Substitutions in a minibinder against DegU

The target is the transcriptional regulatory protein DegU from Actinomycetes.

Target sequence: MTIRVLLVDDQEMVRAALRSVIDRRDGLAVVGEAADGGGAVAEAARLRPDVVVMDVRMPGVNGVEATRRLLAGWPPEGPPPPRVLVLTTFDLDEYVHAALRAGASGFLLKNSPVDQLEHAIRVVAGGEAMLAPSVTHRLLKAFTATPGAFAPPPGPAGRLDRLTDREREVLALVARGLSNLQIAEALGLTETTVKSRVNRVLTRLDLANRVQAALLAHEEGLV

Starting binder sequence: MWERFRRKIRDGKFTLNDLVEVKEIARREMASGPDSREAARDEMEEMAELFDRAYERRRRRRR

Predicted starting complex, target first:
């Protein structure tokens, strides 16, 4: 199966570089490009890609707003929404934190090794998050450094109260950056069972992905 | 100039920003005349082959 990728960046040469990396990899294909956030939303709806590689800082409709519109406007029936992988110059960027809260599945620095791009695309296409341990630390710093500027409307108080003790235990491990395999080992469960429980936690909390779950757990003081 | 990028490729430290820079350099060289165009094309081909070999070597180790 070929992972269909939409590239979004306002700089033509960045899009050319991204395309040259992705097109050289078996099982990946660039199916479209956009130069701004409005174009990203339109092309995503038209092309229905598996992954959107989204520059976060663009003039006009930026990557945060594009991520929000893309995911909020996605039909509840039919194929699932694309996974959004954010590209940024800075890991402490307020826009990265806001994009992850809006539902992005992970991020990469433009100053990261190129090999990480292909890996990150495959990881987020498979439903995992692209969060290395250093990224988890950066999320914590970004969360504490940018109070509320791009915050969504407040949710119901005590959101974690809806979870069972077992579900909270799984959420805490997700928030600490453990993979499903590592969680399975820690809890004496199969990886399939862990996947199912993570998905149930996401559904119960109305969250798009495990990155949002990790952010919520930190915000609520679970970890 | 090109050797710095090749070293980064071999070491697994070649970034998206590096690739953008390489492409900009190549674009300028290809616009500068036939001799510069041919040399830049050769450099880009060699660098792409080096990148593929280094990638495959690292991919096999990660198995």
């Amino acid at each position: 199966m070929t992972i269909r990728v939409l590239l979004v960046d306002d700089q033509e040469m960045v899009r050319a570089a991204l395309r040259s990396v992705i097109d050289r990899r078996d099982g990946l294909a660039v199916v479209g490009e956009a130069a701004d956030g409005g174009g990203a939303v339109a092309e995503a709806a038209r092309l229905r890609p598996d992954v959107v590689v989204m520059d976060v800082r663009m003039p006009g409709v930026n990557g945060v707003e594009a991520t929000r519109r893309l995911l909020a406007g996605w039909p509840p029936e039919g194929p699932p929404p694309p996974r959004v992988l954010v590209l940024t110059t800075f890991d402490l960027d307020e826009y990265v934190h806001a994009a992850l809260r809006a539902g992005a599945s992970g991020f990469l620095l433009k100053n990261s090794p190129v090999d990480q791009l292909e890996h990150a695309i495959r990881v987020v296409a498979g439903g995992e998050a692209m969060l290395a341990p250093s990224v988890t630390h950066r999320l914590l710093k970004a969360f504490t450094a940018t109070p509320g500027a791009f915050a969504p409307p407040p949710g119901p108080a005590g959101r974690l109260d809806r979870l069972t003790d077992r579900e909270r235990e799984v959420l805490a491990l997700v928030a600490r950056g453990l993979s499903n395999l590592q969680i399975a080992e820690a809890l004496g469960l199969t990886e399939t069972t862990v996947k199912s429980r993570v998905n149930r936690v996401l559904t119960r909390l109305d969250l798009a992905n495990r990155v949002q779950a990790a952010l919520l757990a930190h915000e609520e003081g679970l970890v | 100039m090109w050797e710095r990028f090749r070293r980064k490729i071999r070491d697994g430290k070649f970034t998206l920003n590096d690739l953008v820079e390489v492409k900009e350099i190549a674009r300028r060289e290809m616009a500068s005349g036939p001799d510069s165009r041919e040399a830049a094309r050769d450099e880009m081909e060699e660098m792409a082959e080096l990148f593929d070999r280094a990638y495959e070597r690292r991919r096999r180790r990660r198995r």

All structures and changes in binding described here are computational predictions, not experimental observations.

The first candidate makes the substitution K23D in the starting design, which serves as the reference. Binder Lys23, in helix 2, rests against the target's Met13, Ala16 and Ala17. The candidate is far inferior by the score. No reliable bound arrangement emerges, so the aspartate's contacts are unknown. A short, negatively charged side chain is probably a poor cover for this nonpolar patch, which lysine can meet with its long hydrocarbon stem.

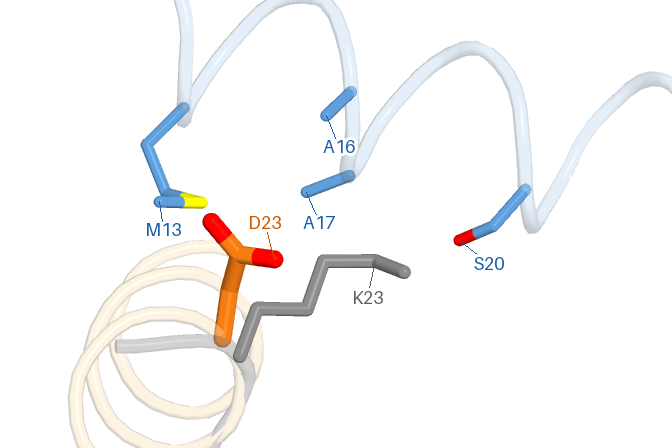
K23D is overlaid on the reference pose, with the old side chain in gray, the new one in orange, and target Met13, Ala16, Ala17 and Ser20 in blue. Dashes in these pictures mark polar contacts in a single prediction; the description keeps to bonds found in a majority of the models.

L16A+E24I changes two residues in helix 2. Binder Leu16 touches target Ala17, Leu18 and Lys110 and forms a backbone hydrogen bond with Lys110, while binder Glu24 lies against target Met13. By the score, the pair is far inferior to the reference, and again the binder cannot be placed with confidence. Losing leucine's nonpolar bulk is a plausible cause, but the two effects cannot be separated.

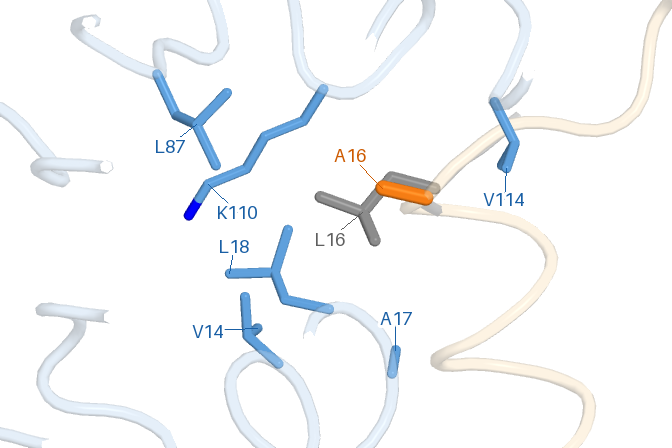
L16A is overlaid on the reference pose among target Val14, Ala17, Leu18, Leu87, Lys110 and Val114.

L16I+K23H replaces binder Leu16, beside target Ala17, Leu18 and Lys110, and binder Lys23, over target Met13, Ala16 and Ala17. This candidate is far superior by the score and becomes the reference, carrying both substitutions forward. Ile16 meets target Leu108, Lys110 and Val114, and its backbone now hydrogen-bonds to Ser112 as well as Lys110. His23 stays on target Met13 and Ala17 and adds a hydrogen bond to Ser20. Nearby, binder Phe14 gains packing against target Val114, and binder Leu19 against target Val21 and Val114. The branched isoleucine may seat the helix closer to the target loop containing Lys110, while histidine offers both a flat face and a polar edge. Neither substitution can be credited alone.

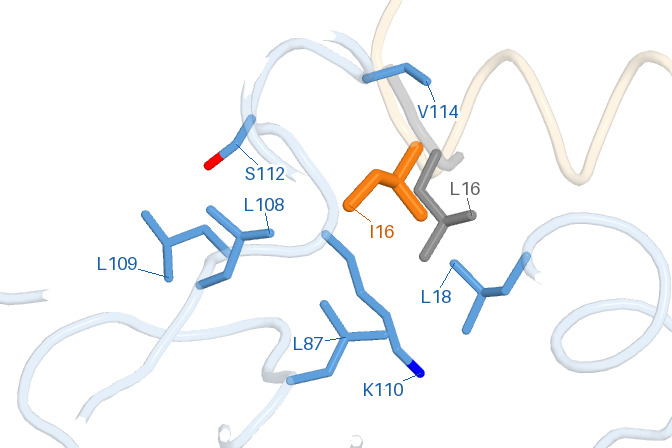
L16I is shown with target Leu18, Leu87, Leu108, Leu109, Lys110, Ser112 and Val114.

A48L enlarges binder Ala48, a helix 3 residue in contact with target Arg24. The result is superior by the score, and Leu48 joins the reference. The leucine also lies against Arg24, and binder Glu45 gains a salt bridge to the same arginine. The larger side chain probably covers more of the arginine's hydrocarbon stem while leaving its charged tip free to pair.

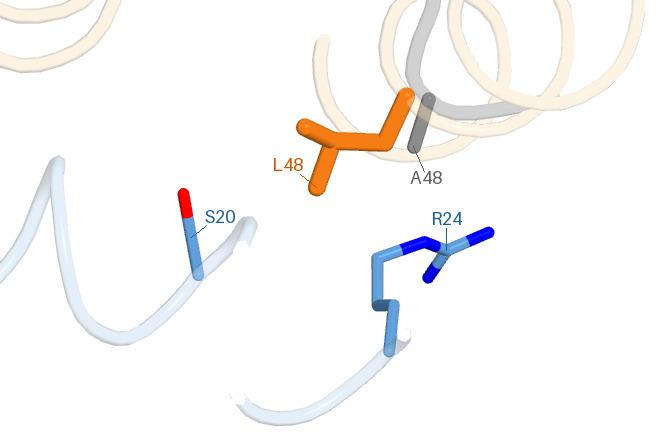
A48L is shown beside target Ser20 and Arg24.

L19A trims binder Leu19, which reaches from helix 2 to target Ala17, Val21 and Val114. It is inferior by the score, and the reference keeps leucine. Alanine only grazes target Ala17 and Val21, and among other shifts, binder Ile16 trades its contact with target Val114 for one with Leu117. Leucine's reach seems necessary to fill the nonpolar space between these two target helices.

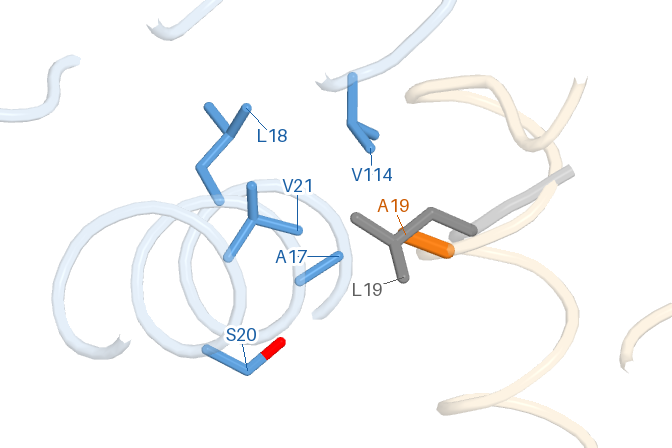
L19A is shown among target Ala17, Leu18, Ser20, Val21 and Val114.

In helix 3, binder Arg58 forms a salt bridge with target Asp115, and R58Y puts an aromatic ring in its place. By the score, this candidate is inferior. Tyrosine still touches Asp115 but offers no opposite charge, which suggests that contact alone does not make up for the ion pair.

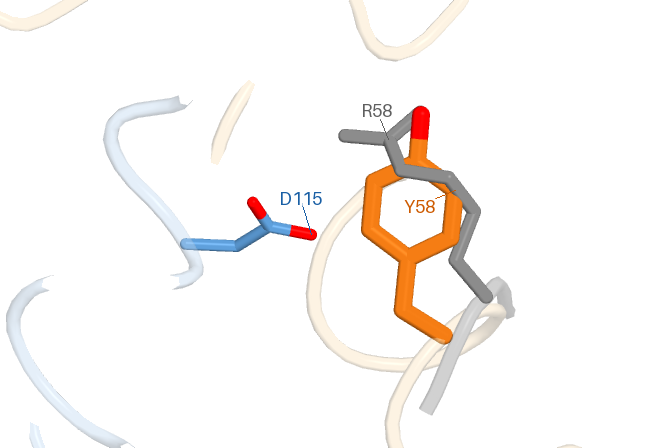
R58Y is shown next to target Asp115.

I16V removes one carbon from binder Ile16, whose side chain contacts target Leu108, Lys110 and Val114. The candidate is inferior to the reference by the score. Valine preserves both backbone hydrogen bonds and the contacts with Lys110 and Val114, but falls short of Leu108. Since both side chains branch at the same point, isoleucine's extra length is the likely advantage.

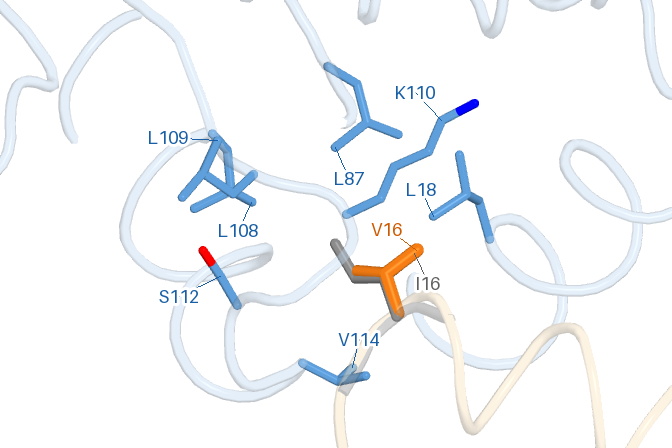
I16V is shown with target residues including Leu108, Lys110, Ser112 and Val114.

R58G removes the side chain of binder Arg58, the salt-bridge partner of target Asp115. It proves inferior by the score, so arginine stays. Glycine makes no lasting contact with the target and may also loosen the helix. The lost charge pair is the simpler explanation, however, because it accounts for the tyrosine result too.

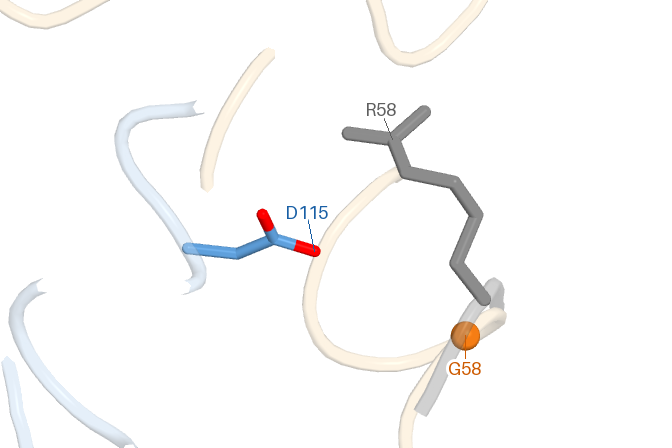
R58G is shown next to target Asp115.

T15V+L19K alters binder Thr15, a loop residue against target Asn111 and Ser112, and binder Leu19, which touches target Ala17, Val21 and Val114. The combination is far inferior by the score. Both new residues keep those neighbors, and Lys19 even hydrogen-bonds to target Ser20, although the bridge from binder Glu45 to target Arg24 disappears. Placing a charge among nonpolar residues may cost more than one hydrogen bond returns, but a contribution from Val15 cannot be excluded.

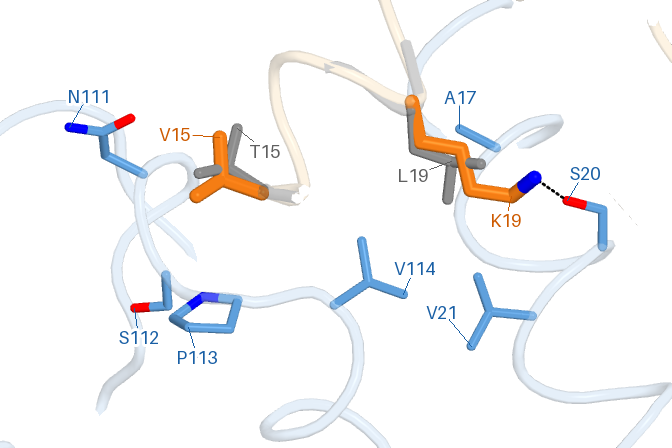
T15V+L19K is shown with target Ala17, Ser20, Val21, Asn111, Ser112, Pro113 and Val114.

Y55R replaces binder Tyr55 in helix 3, which lies against target Asp115 and Glu118 and hydrogen-bonds to the latter. The candidate is about level with the reference by the score, and tyrosine is retained. Arginine forms a salt bridge with Glu118 but also presses against the positively charged target Arg25. The attraction and repulsion may roughly cancel.

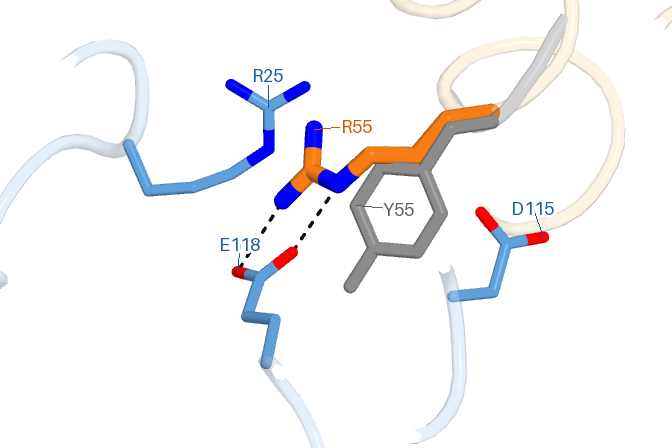
Y55R is shown with target Arg25, Asp115 and Glu118.

F51W+R59Q makes two changes in helix 3, where binder Phe51 rests on target Val114 and Asp115 and binder Arg59 only brushes target Glu118. By the score the pair is inferior. Trp51 contacts target Val21, Arg25 and Val114 and hydrogen-bonds to Asp115, while Gln59 has no stable partner on the target. In helix 2, binder Val20 loses contact with target Met13. The larger ring might shift the binder slightly, or the lost positive charge might matter; this candidate cannot distinguish the two.

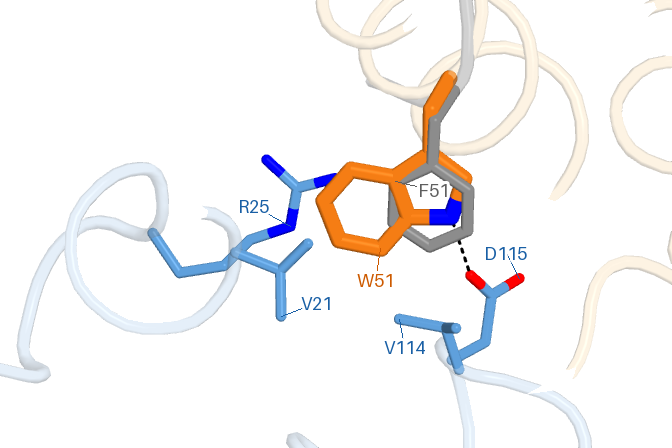
F51W is shown among target Val21, Arg25, Val114 and Asp115.

V20Q+E49D spans both interface helices. Binder Val20 sits against target Met13, Val14 and Ala17, and binder Glu49 makes only glancing contact with target Arg24. This candidate is far inferior by the score. Gln20 keeps Met13 and Val14 as neighbors and hydrogen-bonds to target Gln11, while Asp49 takes over the Arg24 salt bridge from binder Glu45. A polar amide on a nonpolar patch could be costly, though this comparison alone does not show which substitution is responsible.

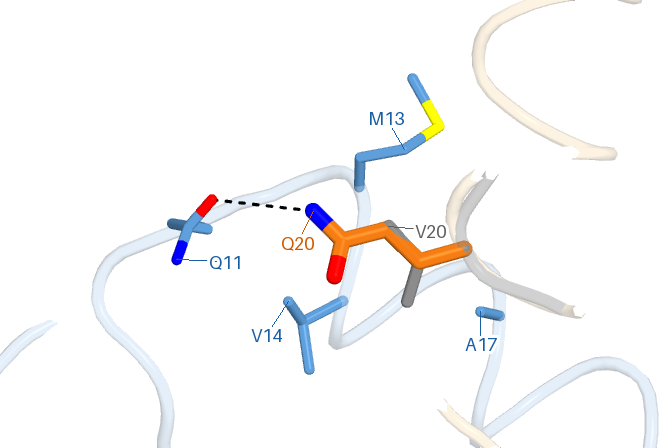
V20Q is shown with target Gln11, Met13, Val14 and Ala17.

L48F puts a ring in place of binder Leu48, which lies along target Arg24. The outcome is inferior by the score. Phenylalanine touches target Ser20 as well as Arg24, but binder Glu45 loses its salt bridge, and binder Phe51 and Tyr55 both lose contact with target Asp115. With leucine preferred over both alanine and phenylalanine, the site appears to suit an intermediate size, and the ring may displace helix 3.

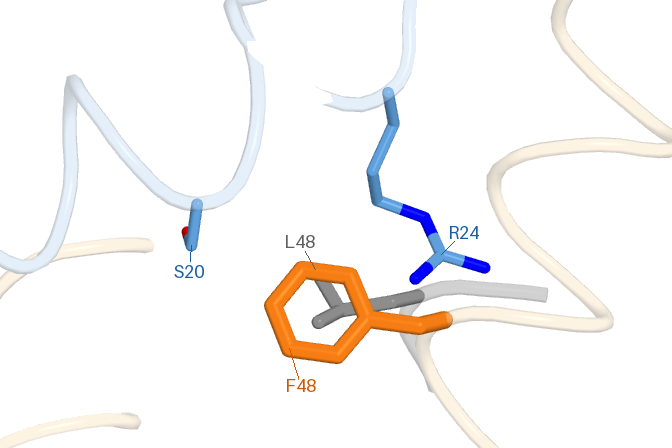
L48F is shown beside target Ser20 and Arg24.

Y55E introduces an acid at binder Tyr55, the neighbor of target Asp115 and hydrogen-bond partner of target Glu118. It is inferior to the reference by the score. Glutamate still touches Asp115, but loses the hydrogen bond and brings its negative charge close to both target acids. Repulsion is the likely cause, consistent with neutral tyrosine and positive arginine both faring better here.

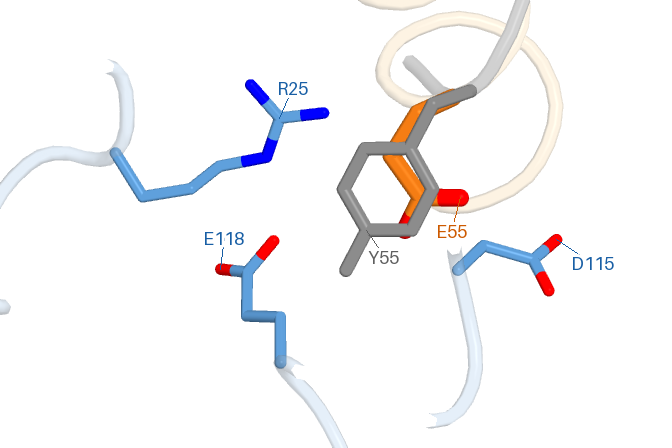
Y55E is shown with target Arg25, Asp115 and Glu118.

Binder Asp52, in helix 3, forms salt bridges with target Arg24 and Arg25, and D52W exchanges it for a large aromatic residue. By the score, the exchange is inferior. Tryptophan spreads over target Val21, Arg24 and Arg25, and binder Glu49 and Glu56 pick up salt bridges to the two arginines. Meanwhile, binder Leu19 loses target Val21, binder Glu45 and Leu48 lose target Arg24, and binder Arg59 comes near the like charge of target Arg25. The rearranged contacts apparently do not compensate for one compact acid that serves both arginines.

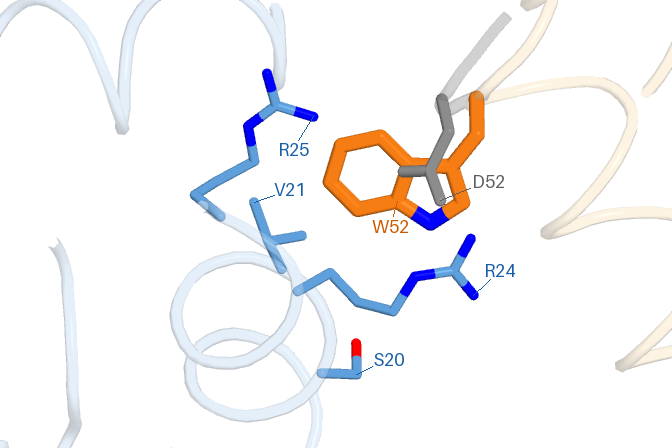
D52W is shown with target Ser20, Val21, Arg24 and Arg25.

L19I moves the branch point of binder Leu19, the residue spanning target Ala17, Val21 and Val114. The candidate is inferior by the score. Isoleucine keeps only the contact with Ala17. Because the two residues have the same size and similar hydrophobicity, shape probably decides the matter: leucine carries its bulk farther from the backbone.

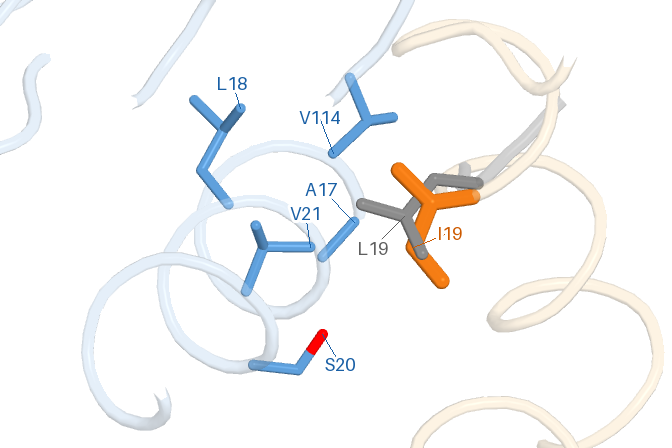
L19I is shown among target Ala17, Leu18, Ser20, Val21 and Val114.

I16Y places an aromatic side chain at binder Ile16, which contacts target Leu108, Lys110 and Val114 and makes backbone hydrogen bonds to Lys110 and Ser112. It is far inferior by the score. Tyrosine touches target Leu18 and Lys110 but gives up Leu108, Val114 and the backbone bond to Lys110, and binder Val20 loses target Met13. The ring seems too bulky to let the binder sit closely against the target loop.

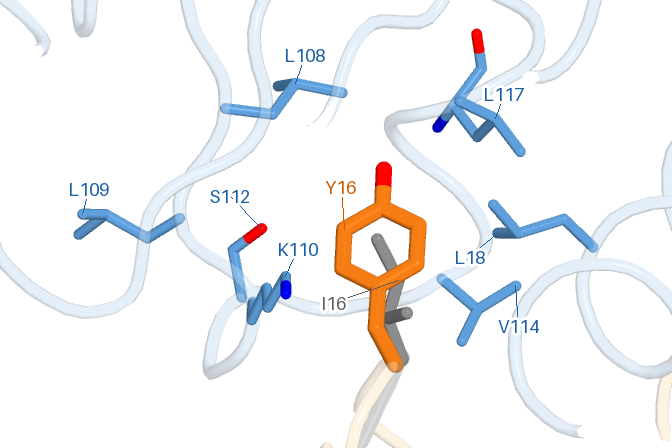
I16Y is shown with target Leu18, Leu108, Leu109, Lys110, Ser112, Val114 and Leu117.

E49D, now on its own, shortens binder Glu49, which just skims target Arg24. This candidate is superior by the score and becomes the reference. Asp49 forms a salt bridge with Arg24 as binder Glu45 loses its own. That exchange does not by itself explain the gain, though a shorter acid may give up less flexibility on pairing. The result also points to V20Q as the damaging part of V20Q+E49D.

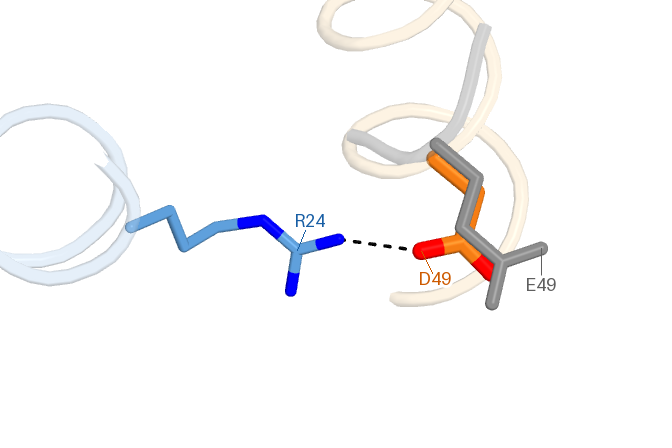
E49D is shown next to target Arg24.

The best design overall carries L16I+K23H+A48L+E49D. It is far superior to the starting design by the score, and its interface is predicted with confidence.

Final binder sequence: MWERFRRKIRDGKFTINDLVEVHEIARREMASGPDSREAARDEMEEMLDLFDRAYERRRRRRR

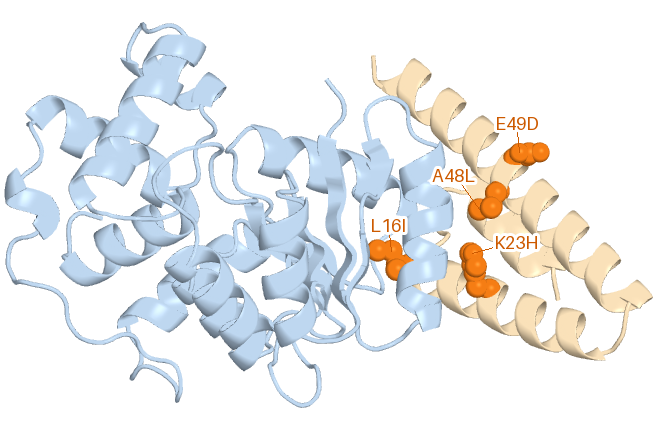
The whole final complex is shown with the target in pale blue, the binder in pale orange, and the side chains that differ from the start as orange spheres.

The predictions favor a binder that pairs its backbone with the target's Lys110 to Val114 segment, through binder positions 14, 16 and 17, and fills the adjacent nonpolar surface with closely fitting side chains. Isoleucine is preferred at position 16, where valine appears too short and tyrosine too large. Leucine is preferred over alanine and isoleucine at position 19, where it reaches target Ala17, Val21 and Val114 together. Position 20 appears to need a small nonpolar residue such as valine against target Met13 and Val14. Histidine at position 23 covers target Met13 and Ala17 and hydrogen-bonds to Ser20, although it is tested only alongside Ile16.

Along helix 3, the predictions favor complementary charge and moderate bulk. Binder Leu48 and Asp49 engage target Arg24, binder Asp52 pairs with target Arg24 and Arg25, and binder Arg58 pairs with target Asp115. Binder Phe51 covers target Val114, and position 55 accepts tyrosine or arginine opposite target Glu118. The changes to avoid are acids at binder positions 23 and 55, aromatic rings at 16, 48 and 52, and loss of the positive charge at 58. Glutamine at 20 is also disfavored, as, less certainly, are lysine at 19 and tryptophan at 51. Each of those three adds a hydrogen bond in a candidate with poorer predicted binding, so a new polar contact should be weighed against the nonpolar fit it may disturb.